# Changing a minibinder's side chains against a Pedobacter VRR-NUC protein

The target is a VRR-NUC domain-containing protein from Pedobacter.

Target sequence: MPLEQPLTFTSEAAMQAAVFQYFWNNHPVTRRRIFHVPNGGSRNKIEAVQLRAQGVVKGITDLICLGDKGFFAIELKVNGGVVSTEQKEIHSLWRSLGHKVYVCWSYEETVEVINKEFNLC

Starting binder sequence: SLEEKILRDSQEIIEVNHYFLDNDPNASHELTRWTIADLREEIKDFTSALARRVRRQLDALERRVQ

Structure prediction before any mutation:
Amino acid sequence: MPLEQPLTFTSEAAMQAAVFQYFWNNHPVTRRRIFHVPNGGSRNKIEAVQLRAQGVVKGITDLICLGDKGFFAIELKVNGGVVSTEQKEIHSLWRSLGHKVYVCWSYEETVEVINKEFNLC
Amino acid sequence: SLEEKILRDSQEIIEVNHYFLDNDPNASHELTRWTIADLREEIKDFTSALARRVRRQLDALERRVQ
């Protein structure tokens, strides 16, 4: 259940942190089953080259979640956000393979999706 | 700029951690300590006034979870 006082978010990073912390704290069964996969954003060229060589893929969803029926993916968007071309291509591919991909536009929506997929209250 | 965005996002994440410490009886000090370490590493080479402010904000958060 979301906390009683909603947070205001201007960044996806903060919304992601809040979602992650809520489930880590309040639903320990979800620990290690909800995690972030880096999708770019290196600050220097050497690190960026190394990360790409190690398998970092631009456009991967913000969260990967291992539910009881298989994994599902969540892309987070704050108000005014846009699903990029790279993200759309990955979402389409994963859906074509039969996997659930959600685009969530608020902290509350994200918590609701995760609660549903893990059969939580 | 990218540096400014990283620093502003860090401030908001620090606010998220204070919020959970204030409002969630199950808030994990370990998770907050992990977050602090990650944010310090991310901004370690920034030298702006905003970076110094974020470091002070991290110091304050850290005192809550020693």

All structures and effects on binding described here come from computation, not from measurement.

## Step 1: A27V

With A27V, in the loop after the binder's first helix, the modelled interface improves. Alanine only grazes the target's N25, while valine brushes both Q21 and N25. The contacts stay light, but the branched side chain may fill a little spare room or steady the loop. V27 is carried forward.

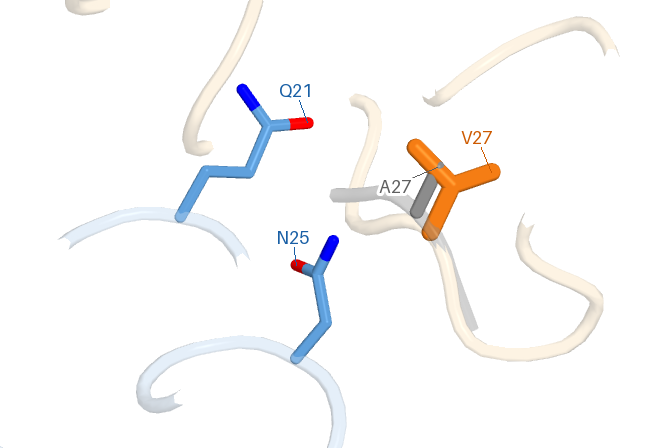
A27V beside target Q21 and N25, with the old side chain in gray, the new one in orange and target residues in blue. Here and below, any dashes link polar atoms that lie close in one sampled model; the text goes by what most predictions agree on, which may be fewer bonds.

## Step 2: F20R

The replacement F20R, in the binder's first helix, makes the modelled interface deteriorate sharply. The phenylalanine ring lies against target L3, A18, Q21 and Y22, and with arginine no reliable binding arrangement is predicted. A flexible, charged chain probably suits this largely nonpolar patch poorly. The binder keeps F20.

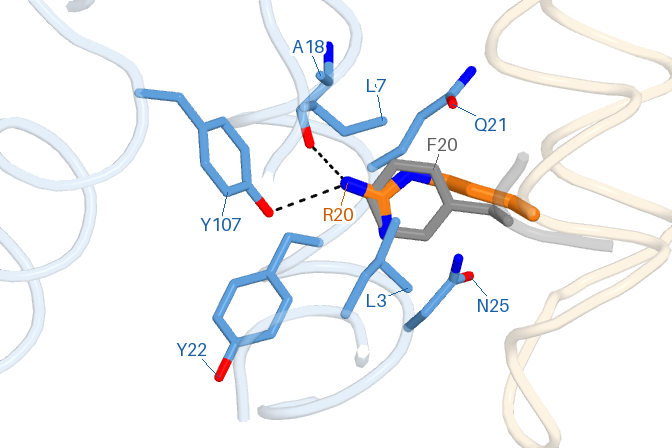
Binder F20R among target residues including L3, A18, Q21 and Y22.

## Step 3: E12A, Y19D and N26K

This step combines E12A and Y19D in the binder's first helix with N26K in its loop, and the modelled interface deteriorates greatly. Binder E12 hydrogen-bonds to target T10 and S11, binder Y19 to the backbone of target Q5, and binder N26 to the target's own N26. The variant cannot be placed with confidence. Any of the replacements could be responsible, and none is kept.

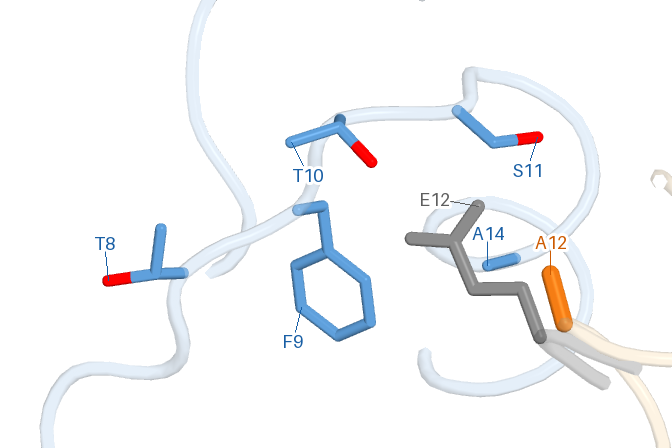
Binder E12A with target T8, F9, T10, S11 and A14.

## Step 4: D9S, D24N and V27I

A large deterioration of the modelled interface follows D9S in the first helix with D24N and V27I in the loop. Beforehand, binder D9 rests on target A13, binder D24 hydrogen-bonds to target N25 and N26, and binder V27 skims target Q21 and N25. The replacements remove negative charge and add bulk, but with no dependable model of the complex, the cause stays open. The set is dropped.

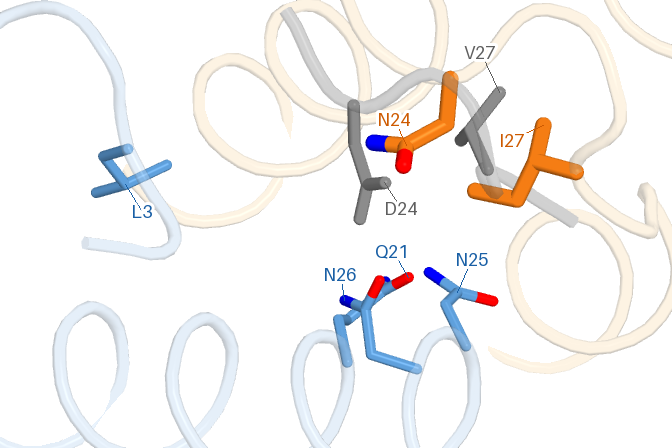
Binder D24N and V27I near target L3, Q21, N25 and N26.

## Step 5: F20L

When the binder takes F20L, the modelled interface deteriorates severely. Leucine is hydrophobic like phenylalanine, yet the binder's position on the target becomes uncertain. This suggests that spanning target L3, A18, Q21 and Y22 takes the reach or flat shape of a ring. The best design so far is unchanged.

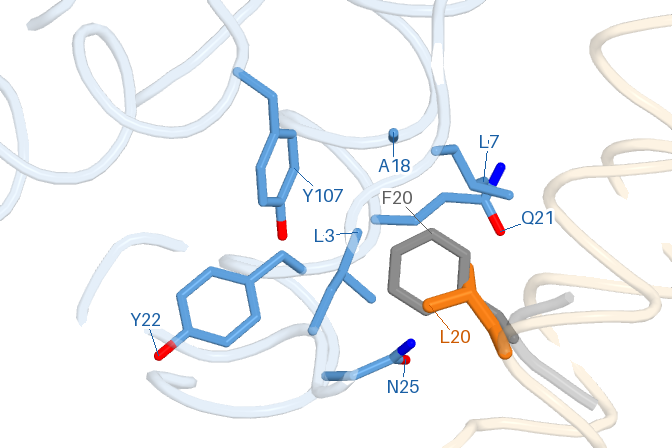
Binder F20L, with target L3, A18, Q21 and Y22 among its neighbours.

## Step 6: I6V, Y19K and D45V

Together, I6V and Y19K in the first helix and D45V in a later loop cause the modelled interface to deteriorate steeply. Tyrosine lies along target L3, Q5 and L7, whereas lysine just reaches L7 and lacks the hydrogen bond to the Q5 backbone.

Binder position 6 loses its faint contact with target R43, while position 45 retains its own. Elsewhere, binder L2 and F46 stop resting on target R43 and binder D24 on target L3, although binder V16 gains contact with target F9. Losing the ring is a plausible cause, but this step does not isolate it. All three replacements are discarded.

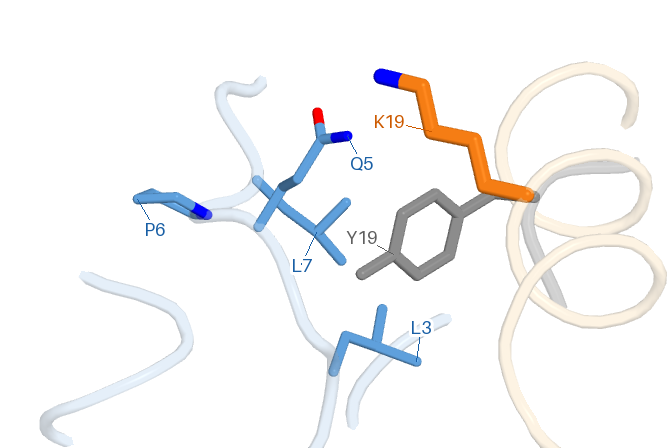
Binder Y19K beside target L3, Q5, P6 and L7.

## Step 7: D24H

The modelled interface deteriorates greatly with the loop replacement D24H. Aspartate touches target L3 and hydrogen-bonds to target N25 and N26, while the histidine variant has no trustworthy predicted placement. A compact carboxylate is a good acceptor for asparagine amides, and a bulkier, mostly neutral ring probably cannot reproduce that geometry. Binder D24 stays.

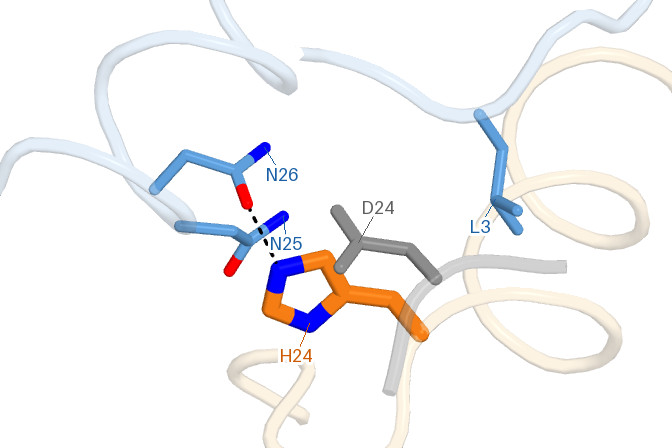
Binder D24H with target L3, N25 and N26.

## Step 8: E12D, I13M and V16F

E12D, I13M and V16F alter the first helix together, and the modelled interface deteriorates sharply. Binder E12 reaches target T10 and S11, while binder I13 and V16 sit over the target's A13, A14, A17 and A18. No convincing complex emerges for the variant. Aspartate may be too short for the hydrogen bonds, and since alanines let helices approach closely, longer side chains may push them apart. None of these is retained.

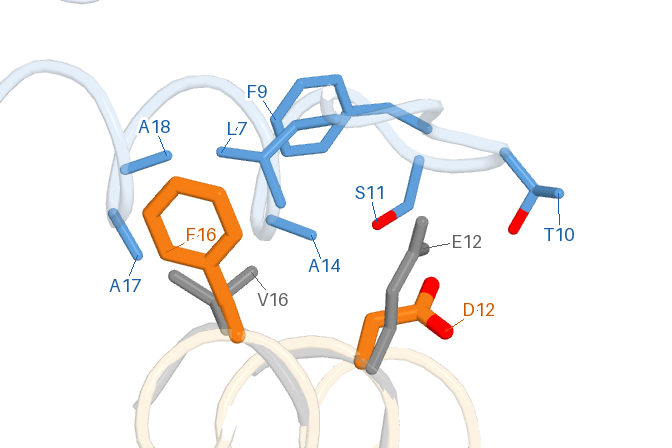
Binder E12D and V16F, laid onto the earlier design's pose, near target F9, T10, S11, A14 and A18.

## Step 9: F20M

F20M in the binder brings another large deterioration of the modelled interface. Methionine still meets target L3 and A18 but gives up the ring's contacts with Q21 and Y22. Nearby, binder D24 loses its hydrogen bond to target N25, binder N26 its packing against that residue, and binder L31 its contact with the target's F20. The ring therefore seems to help seat its neighbours too, and it remains in place.

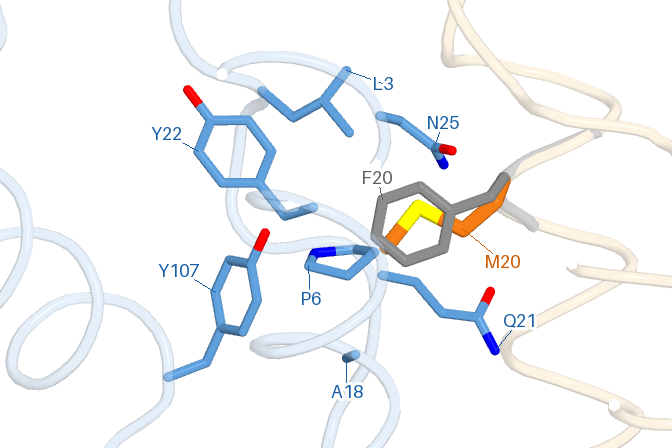
Binder F20M amid target residues including L3, A18, Q21, Y22 and N25.

## Step 10: L2I, I6M and L31Y

With L2I and I6M in the first helix and L31Y in the second, the modelled interface deteriorates severely. Binder positions 2 and 6 both lose touch with target R43. Tyrosine at binder position 31 meets the same target residues as leucine: F20, Q21 and W24. It may fit them less comfortably, but the contacts do not clearly explain so large a loss. The combination is set aside.

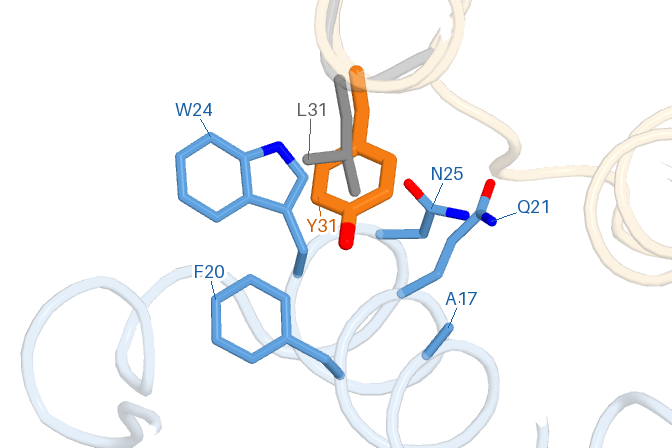
Binder L31Y with target A17, F20, Q21, W24 and N25.

## Step 11: L2R, I13Y and D45N

The next step joins L2R and I13Y in the first helix to the loop replacement D45N, and the modelled interface deteriorates greatly. Binder L2 and D45 originally lie by target R43, and binder I13 against target A13, A14 and A17. The variant's placement is unreliable. Added positive charge near R43 or a large ring against the alanines could each be at fault. The best design so far stands.

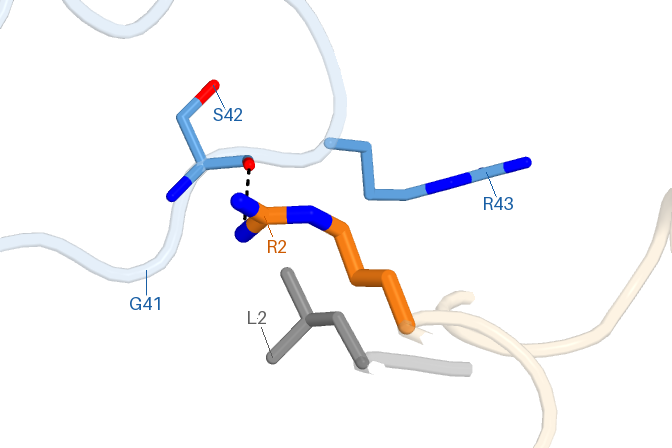
Binder L2R near target G41, S42 and R43.

## Step 12: Y19I, F20S and N26L

The modelled interface deteriorates steeply when the binder receives Y19I, F20S and N26L. The adjacent first-helix rings that cover target L3, L7, A18 and Y22 are removed, and leucine in the loop cannot make asparagine's side-chain hydrogen bond to target N26. These losses probably add up, leaving no credible predicted complex. Nothing is carried forward.

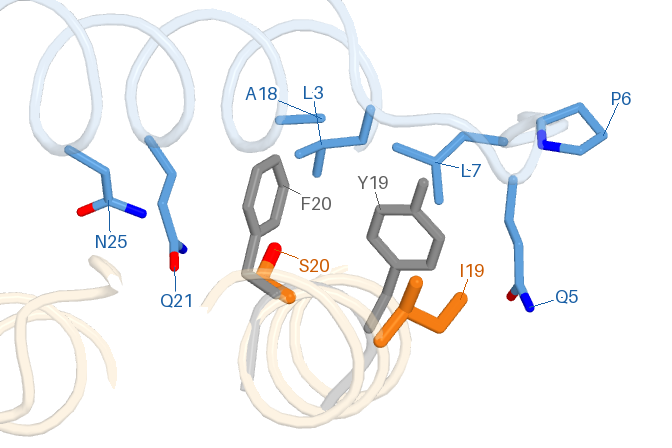
Binder F20S and Y19I, laid onto the earlier design's pose, near target L3, Q5, L7, A18 and Q21.

## Step 13: L2F

L2F, at the start of the first helix, leaves the modelled interface essentially unchanged. Leucine leans on target R43, and phenylalanine extends that contact to G41 and S42. Touching more of this target loop brings no predicted benefit, so the binder keeps L2.

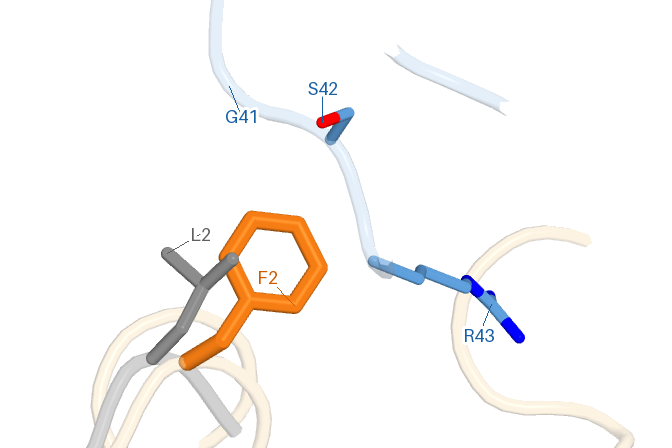
Binder L2F beside target G41, S42 and R43.

## Step 14: V27Y

After the loop replacement V27Y, the modelled interface deteriorates sharply. Valine makes only glancing contact with target Q21 and N25, yet with tyrosine the binder has no well-defined place on the target. Given the earlier gain from A27V, the likely reading is that this position has room for a small branched group but not for a large ring. Binder V27 is retained.

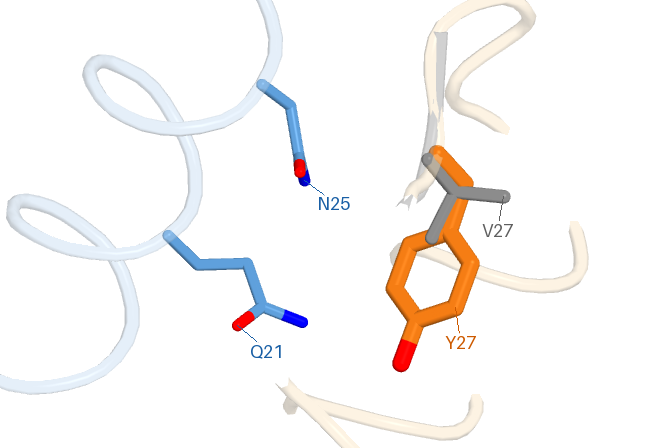
Binder V27Y with target Q21 and N25.

## Step 15: E12L, N23L and D45W

Combining E12L and N23L in the first helix with D45W in the later loop makes the modelled interface deteriorate severely. In the best design so far, binder E12 bonds to target T10 and S11, binder N23 touches target Q5, and binder D45 grazes target R43. The variant yields no reliable arrangement and is dropped. Leucine cannot supply glutamate's hydrogen bonds, which is one possible cause, though the other replacements may also contribute.

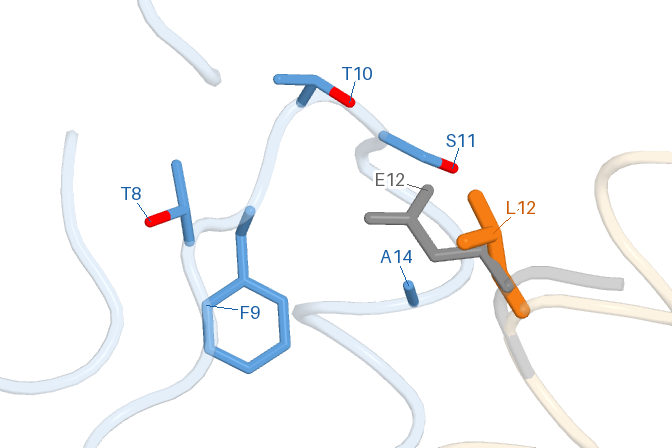
Binder E12L beside target T8, F9, T10, S11 and A14.

## Step 16: L2I

With L2I alone, the modelled interface holds about steady. Isoleucine gives up leucine's contact with target R43 and finds no lasting substitute, so that contact appears to matter little. It also suggests that the loss in step 10 involves I6M, L31Y or the combination. L2I is not adopted.

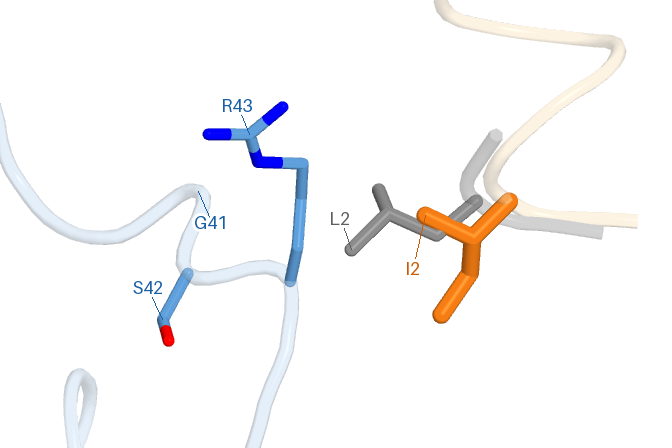
Binder L2I near target G41, S42 and R43.

## Step 17: Y19W

The first-helix replacement Y19W improves the modelled interface. Tryptophan lies against target L3, Q5 and L7 as tyrosine does, but without the hydrogen bond to the Q5 backbone. Its broader ring probably covers the leucines well enough to outweigh that bond. W19 joins V27 in the best design so far.

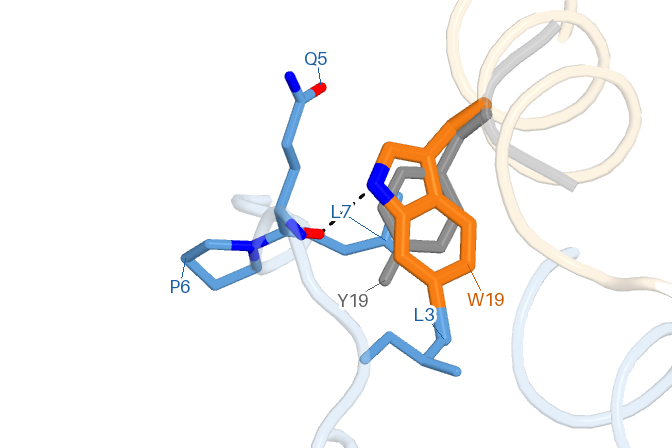
Binder Y19W with target L3, Q5, P6 and L7.

## Step 18: S28D, H29F and T32I

When S28D in the loop accompanies H29F and T32I in the second helix, the modelled interface improves. Binder position 28 keeps its backbone hydrogen bond to target N25, and aspartate adds packing and a hydrogen bond with target W24, plus a salt bridge to target R31.

Binder position 29 has no persistent target contact before or after, and position 32 only brushes target Q21 in either form. Binder N17 also regains the hydrogen bond to target Q21 seen in the starting design. The new contacts make S28D a plausible contributor, but no variant separates it from its companions. All three are kept.

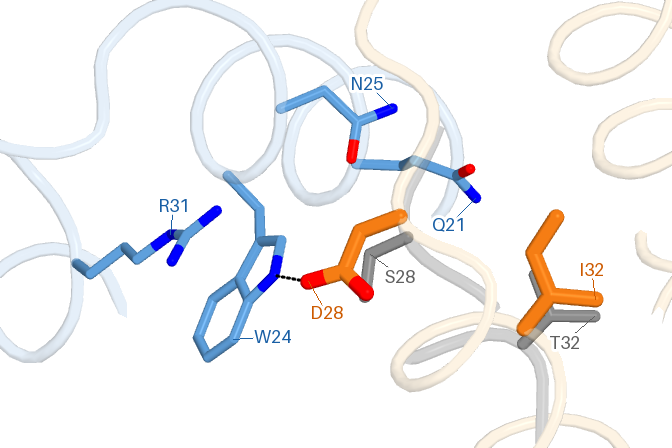
Binder S28D and T32I with target Q21, W24, N25 and R31.

## The resulting design

The best design overall has this sequence: SLEEKILRDSQEIIEVNHWFLDNDPNVDFELIRWTIADLREEIKDFTSALARRVRRQLDALERRVQ

It carries Y19W, A27V, S28D, H29F and T32I. Its modelled interface is greatly improved over the start and is predicted with confidence.

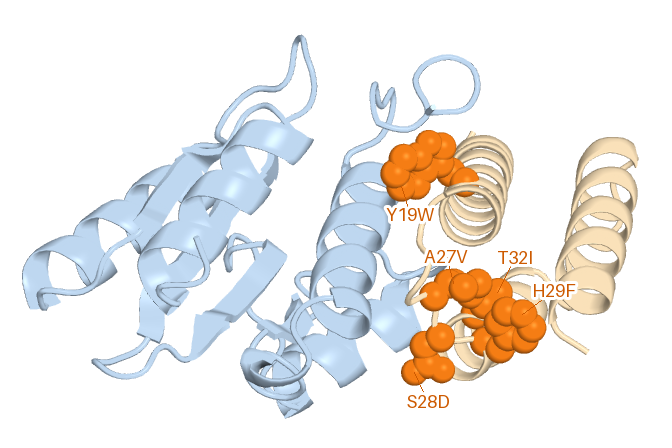
The whole final complex, with the target in pale blue, the binder in pale orange and side chains that differ from the start as orange spheres.

## What this target wants from a binder

The predictions favor adjacent aromatic residues on the binder's first helix: tryptophan at 19 over target L3 and L7, and phenylalanine at 20 against target A18, Q21 and Y22. The evidence is strongest at position 20, where arginine, leucine and methionine each do far worse.

Earlier in that helix, the favored design has E12 bonding to target T10 and S11, aliphatic I13 and V16 against the target's alanine-rich helix, and N17 bonding to target Q21. Support here is less direct, since the first three change only in combinations and N17 is never replaced.

In the binder's loop, the predictions favor aspartate at 24 for target N25 and N26, and a compact valine at 27. Histidine at 24 and tyrosine at 27 are best avoided. Binder N26 adds a hydrogen bond to target N26, and binder D28, favored in company with F29 and I32, complements target W24 and R31. On the second helix, binder L31 covers target F20, Q21 and W24.

Binder L2, E42 and F46 meet target R43, but exchanging hydrophobic side chains at position 2 makes little difference. The predicted gains lie in and around the aromatic pair and the loop that follows it.